# Interface edits in a minibinder against an Amycolatopsis effector binding domain protein

The starting design is a 63-residue minibinder that lays two helices against its target, a bacterial transcription activator effector binding domain-containing protein from Amycolatopsis. All structures and binding outcomes here are computed, and none comes from an assay.

Target sequence, possibly a single domain of the protein: MHLVVHADQRQFSIRDSASRLDGSGWTPVAVEFHRIGAEPGGIAIATARSDVVESSVELLPSPPPVDSSAEHVVEADLPVPSGRLVISGPADYPSQEKFFSVLPGLYRARVSYVPAAAPSVTWNEHEYGEHYRYVVELWPVAGRSDVEVLRQGAAVWDG

Starting design: MKKYTEAELFMITLALFKAQAEGDTEAAAEYLEILQEGRKERIRKKAERLAAWKNGEGPPPPR

On binder helix 1, F10 and T13 meet target Q9, while F17 rests against target Q11, D22 and P90. On helix 2, L32, E33, L35 and Q36 cover the target loop around A91 and Y93. Binder R39 lies against target H6, forms salt bridges with D8 and D92, and hydrogen bonds to Q96. Further along, binder R42 pairs with target D8, and binder K46 with target D51 and E127.

This is the first working design, meaning the best so far, on which new edits are made and against which they are judged. Edited positions always belong to the binder.

## Design 1

F to L at position 17 with R to M at position 39 is predicted to diminish binding. Leucine removes the aromatic ring lying on target Q11, D22 and P90, and neutral methionine cannot form salt bridges with target D8 and D92. The variant has no reliable placement on the target, and either loss could be responsible.

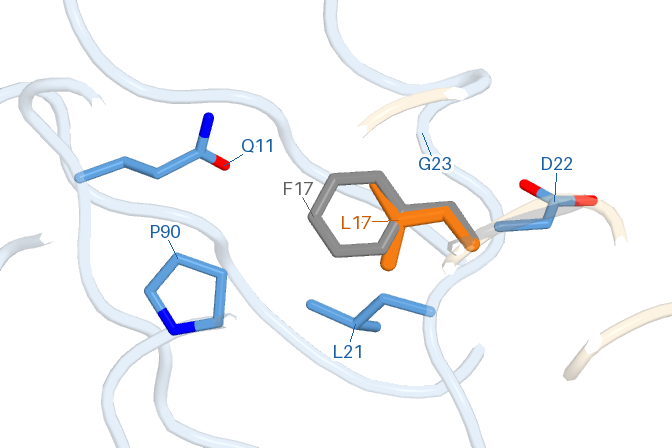
F to L at position 17, overlaid on the earlier pose, with the old side chain gray, the new one orange and target residues including Q11, D22 and P90 blue. Dashes in these pictures mark polar contacts in a single prediction; the discussion ignores those that don't recur across predictions.

## Design 2

With E to F at position 6 and L to I at position 35, computed binding goes down. E6 only grazes target Q9 and S50, whereas L35 sits against target A91. Isoleucine branches nearer the backbone and may fit there less well, but the new complex is too uncertain to show this.

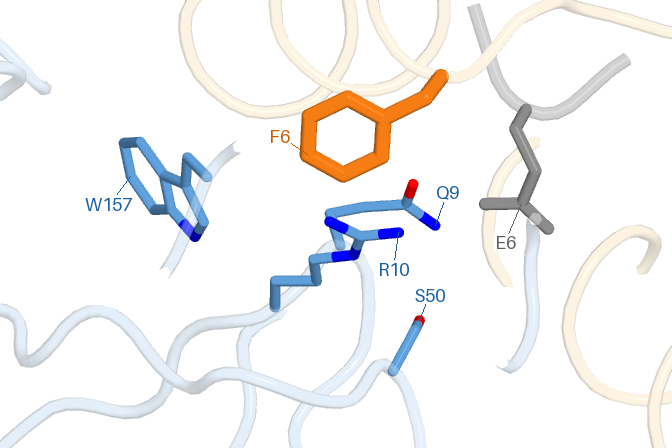
E to F at position 6, near target Q9, R10 and S50.

## Design 3

Combining L to Y at position 9 with R to H at position 39 is expected to give a weaker binder. L9 has only marginal contact with target Q9. Histidine, shorter than arginine and mostly neutral, probably serves target D8 and D92 poorly, although no dependable binding geometry emerges.

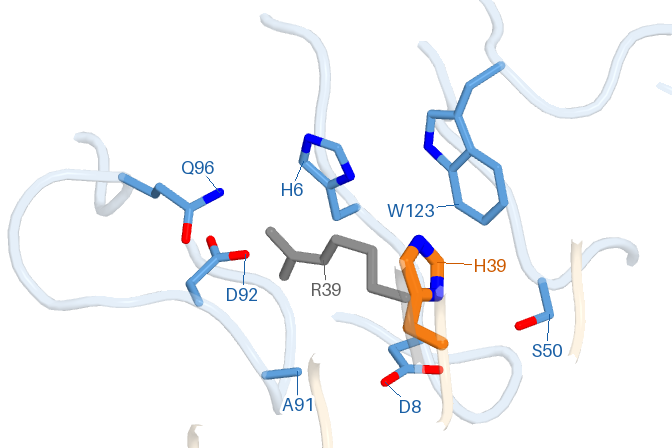
R to H at position 39, with target H6, D8, D92 and Q96.

## Design 4

R to H at position 39, now with P to N at position 62, is predicted to diminish binding. P62 lies in the binder's tail and merely brushes target E127. The new contacts are unresolved, but the edit shared with design 3 points to the loss of arginine as the likely cause.

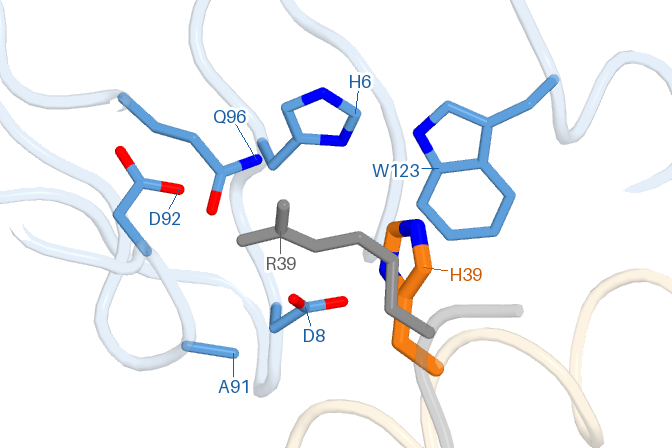
R to H at position 39, among target D8, A91, D92 and Q96.

## Design 5

E to K at position 6 and L to I at position 35 together lower computed binding. One reverses a charge near target Q9 and S50, and the other reshapes the side chain on target A91. The variant cannot be placed reliably. Isoleucine is common to designs 2 and 5, but both also remove E6, so the cause stays open.

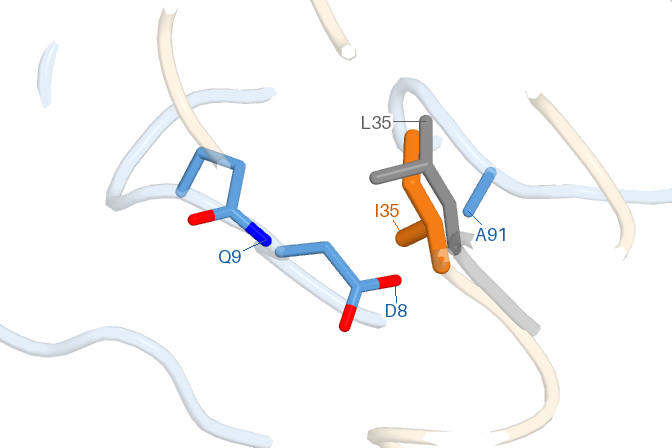
L to I at position 35, beside target D8, Q9 and A91.

## Design 6

F to W at position 17 with P to H at position 61 is predicted to boost binding. Where F17 meets target Q11, D22 and P90, W17 lies along target L21, D22 and G23, and its broader ring plausibly covers this loop better. H61 lightly contacts target H126, whereas P61 has no lasting partner.

Elsewhere, binder E6 gains a hydrogen bond to target S50 and binder F10 reaches target W26, while binder A21 leaves target D22. Both edits are carried into the working design.

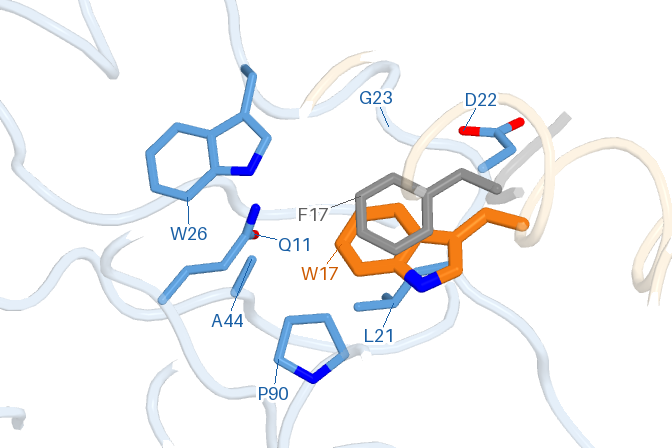
F to W at position 17, with target L21, D22, G23 and P90.

## Design 7

After R to L at position 39 and R to H at position 63, computed binding falls sharply. R63 hardly reaches target Y128, while R39 is enclosed by target H6, D8, A91, D92 and Q96. No trustworthy pose results, probably because leucine offers neither charge nor hydrogen bonds to this polar site.

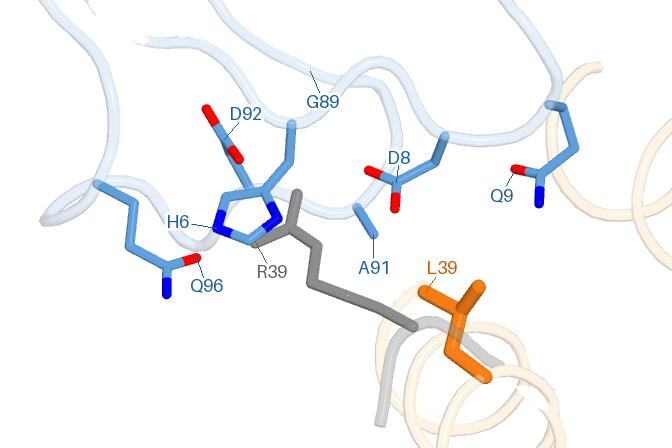
R to L at position 39, overlaid on the earlier pose near target D8, D92 and Q96.

## Design 8

F to Y at position 10 plus R to M at position 39 is expected to make a much weaker binder. Tyrosine adds a hydroxyl to the ring that meets target Q9 and W26. Methionine keeps much of arginine's length without its charge, suggesting that length alone does not satisfy target D8 and D92. The variant's own contacts remain uncertain.

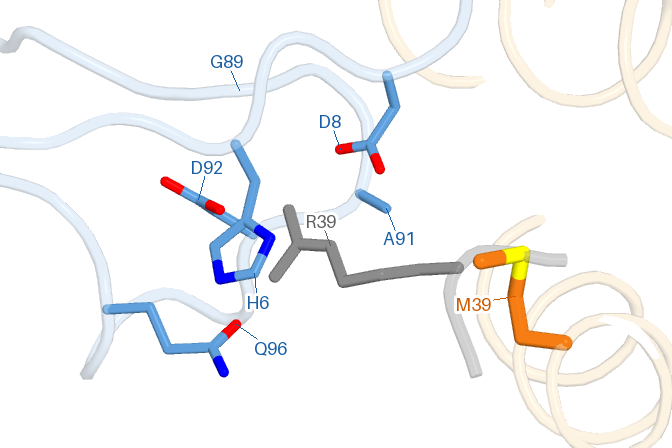
R to M at position 39, superimposed on the earlier pose with target H6, D8 and D92.

## Design 9

K to S at position 46 with R to S at position 63 is predicted to diminish binding. The salt bridge from K46 to target D51 disappears, and the short serine only skims target V121 and W123. Position 63 loses its faint contact with target Y128, and binder F10 shifts from target W26 to W157. The missing salt bridge is the most direct candidate for a cause.

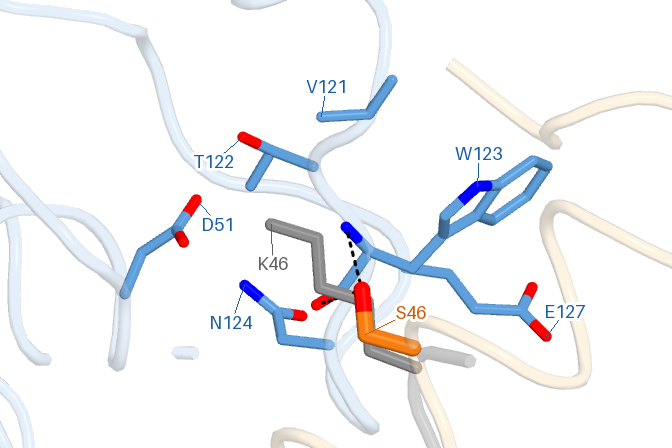
K to S at position 46, near target D51, V121 and W123.

## Design 10

With W to F at position 17 and R to K at position 44, computed binding goes down. The restored phenylalanine contacts target D22 and P90 but gives up L21 and G23. Binder E6 and F10 also lose target S50 and W26, respectively, although other contacts form. Since position 44 has no stable partner either way and H61 is retained, tryptophan probably accounts for the gain in design 6.

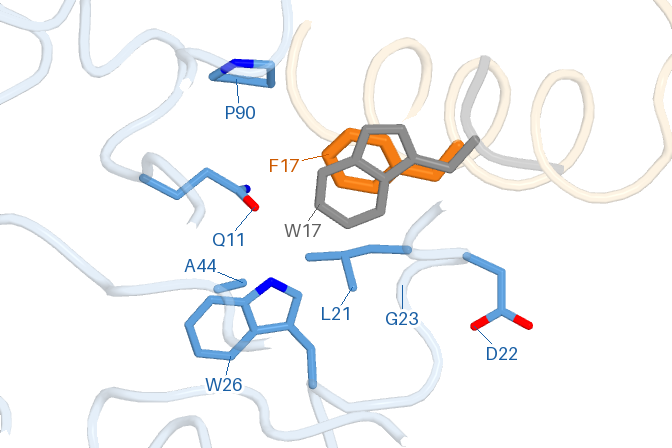
W to F at position 17, beside target L21, D22, G23 and P90.

## Design 11

The design carrying L to V at position 35 and K to E at position 46 is expected to be a weaker binder. Valine preserves the contact with target A91. Glutamate forfeits the salt bridge to target D51 and only brushes target T122, W123 and N124. An acid likely suits this acidic neighbourhood poorly, though helix 1 contacts also rearrange.

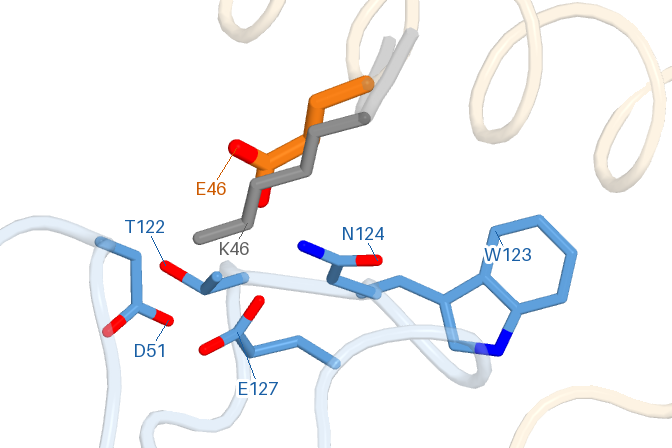
K to E at position 46, with target D51, W123 and E127.

## Design 12

E to Y at position 6 with E to D at position 33 is predicted to diminish binding greatly. In the working design, E6 hydrogen bonds to target S50, and E33 both hydrogen bonds to and leans on target Y93. Tyrosine may be too bulky and aspartate too short, but without a credible pose neither idea can be checked.

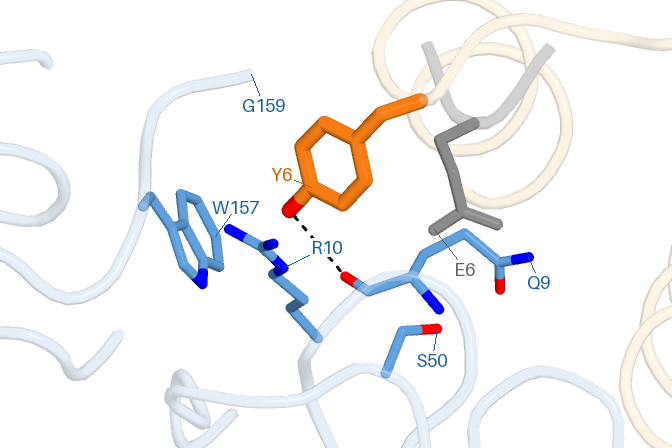
E to Y at position 6, near target Q9, S50 and W157.

## Design 13

K to R at position 46 and R to L at position 49 bring computed binding down. R46 maintains the salt bridge with target D51. L49 still lies against target W123 but cannot pair with target E127 as R49 does. That lost pairing is a plausible cause, although binder F10 also moves from target W26 to W157.

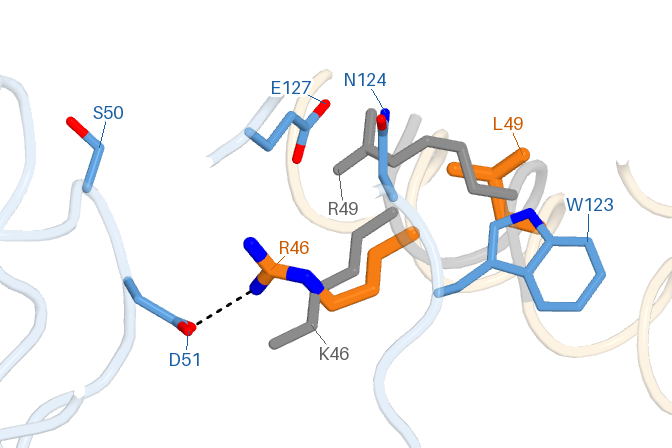
K to R at position 46 and R to L at position 49, with target D51, W123 and E127.

## Design 14

Pairing L to W at position 35 with R to M at position 42 is expected to yield a far weaker binder. R42 rests on target S50 and forms a salt bridge with target D8, which methionine cannot do. Tryptophan may also crowd target A91. The modelled complex is too doubtful to distinguish these effects.

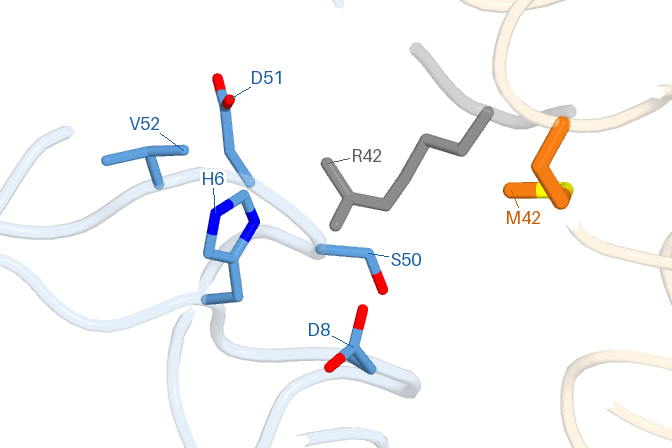
R to M at position 42, overlaid on the earlier pose beside target D8, S50 and D51.

## Design 15

With A to I at position 21 and L to I at position 50, computed binding goes up. A21 has no persistent contact in the working design, while the larger isoleucine reaches target R20 and D22. Position 50 trades contact with target T122 for a glancing approach to V121 and W123.

Binder T13 also regains its hydrogen bond to target Q9, and binder Q20 its contact with target R20. Closer seating of helix 1 may explain the gain, though neither edit is tested alone. Both join the working design.

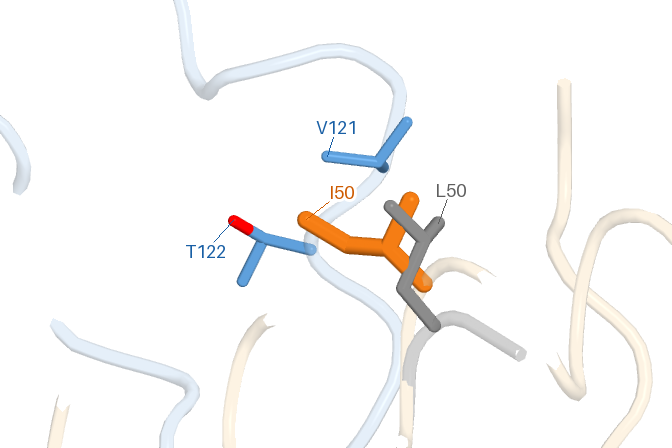
L to I at position 50, near target V121 and T122.

## Design 16

R to S at position 39 with I to V at position 43 is predicted to diminish binding severely. Both shorten side chains near target H6, which I43 only just reaches. The binder's placement becomes uncertain, most likely because small, neutral serine cannot link target D8, D92 and Q96.

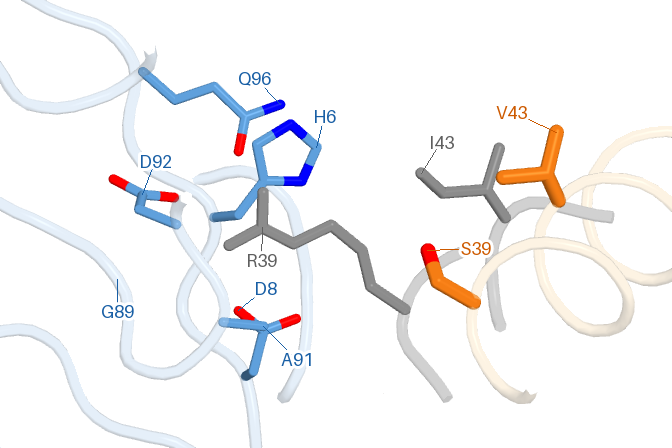
R to S at position 39 and I to V at position 43, superimposed on the earlier pose with target H6, D8 and D92.

## Design 17

Following E to Y at position 6 and E to V at position 33, computed binding drops steeply. The edits remove the glutamates that hydrogen bond to target S50 and Y93, and no convincing pose remains. As in design 12, at least one of these glutamates appears important, but which is unresolved.

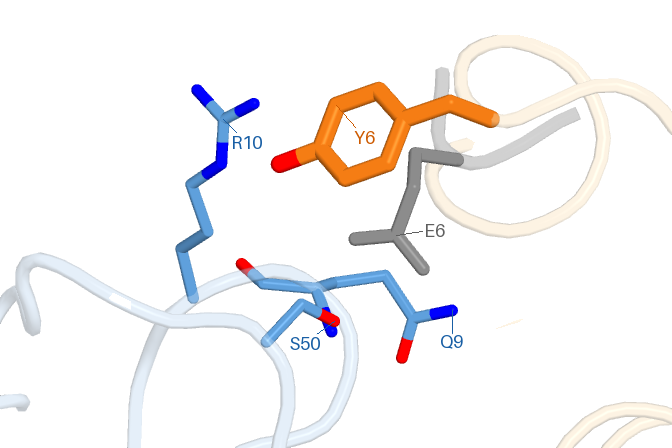
E to Y at position 6, beside target Q9, R10 and S50.

## Design 18

L to R at position 16 plus I to M at position 43 is expected to give a stronger binder. L16 scarcely meets target P90, whereas R16 hydrogen bonds to its backbone. Flexible M43 turns a marginal contact with target H6 into close packing, and binder R42 gains a hydrogen bond to the backbone of target S50. Longer reach may help at either edited position, and both edits enter the working design.

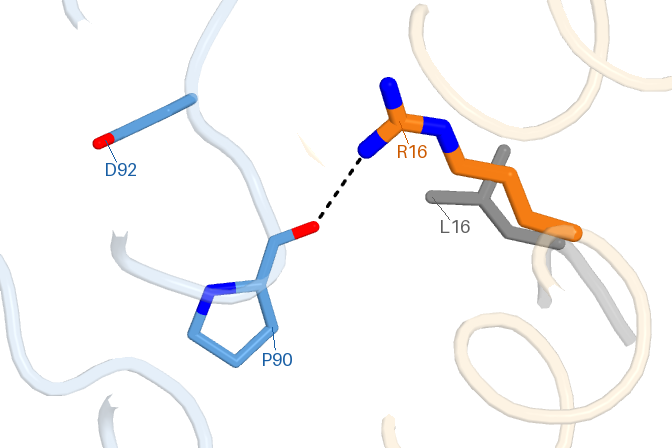
L to R at position 16, with target P90 and D92.

## Design 19

L to Y at position 14 with R to H at position 49 is predicted to diminish binding greatly. L14 only skirts target D22 and G23, while Y14 lies against them and W26 and hydrogen bonds to target Q11 and W26. H49 contacts target W123 but loses the salt bridge to target E127. That loss echoes design 13, yet the contacts alone do not explain so large a drop.

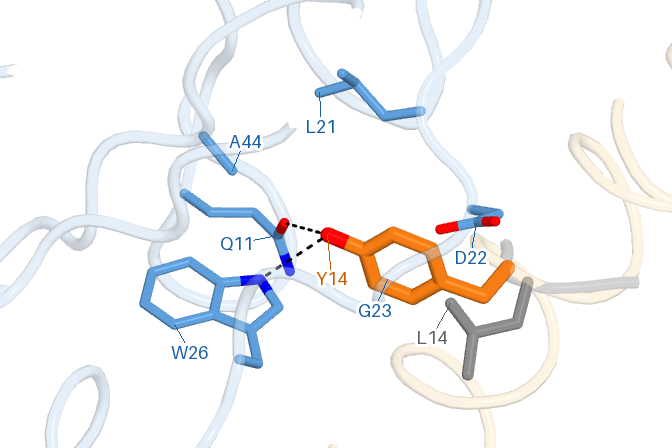
L to Y at position 14, among target Q11, D22, G23 and W26.

## The final design and what the target favors

Design 18 is the best overall, with a confidently modelled interface and far stronger predicted binding than the start. It carries W17 and H61 from design 6, I21 and I50 from design 15, and its own R16 and M43.

Final design: MKKYTEAELFMITLARWKAQIEGDTEAAAEYLEILQEGRKERMRKKAERIAAWKNGEGPPHPR

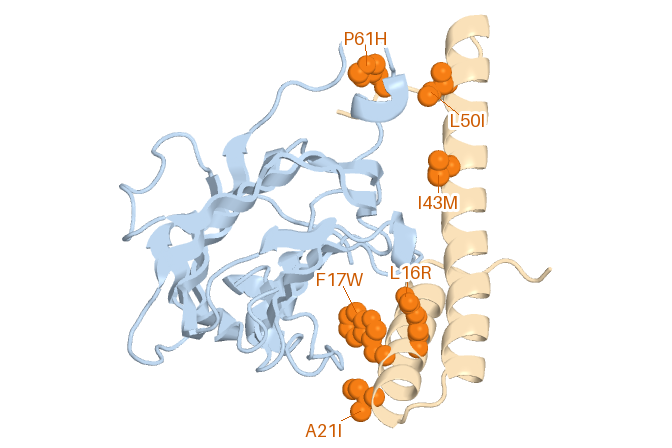
The whole final complex, with the target pale blue, the binder pale orange and side chains that differ from the start as orange spheres.

The predictions favor long, positively charged side chains along helix 2, facing the target's acids: R39 for target D8 and D92, R42 for target D8, K46 for target D51 and R49 for target E127. The case is strongest at position 39, where designs with methionine, histidine, leucine or serine all lose computed binding, though always alongside a second edit. Nearby, binder L32 and L35 supply nonpolar contact with the target's A91 and Y93 loop, binder E33 and Q36 add hydrogen bonds, and binder M43 covers target H6.

On helix 1, the predictions favor a broad aromatic ring at position 17, with tryptophan lying along target L21 to G23. The favored designs also place F10 against target Q9 and W26, and they benefit from paired edits that put a larger nonpolar residue at position 21, near target R20, and a long hydrogen bond donor at position 16, near the backbone of target P90.

The predictions argue against neutralizing or reversing the interface's positive charges on helix 2, and against replacing E6 and E33 together. Leucine remains the safer choice at position 35, although its alternatives appear only with other edits. Extra contacts elsewhere should not be expected to make up for a lost salt bridge to this target.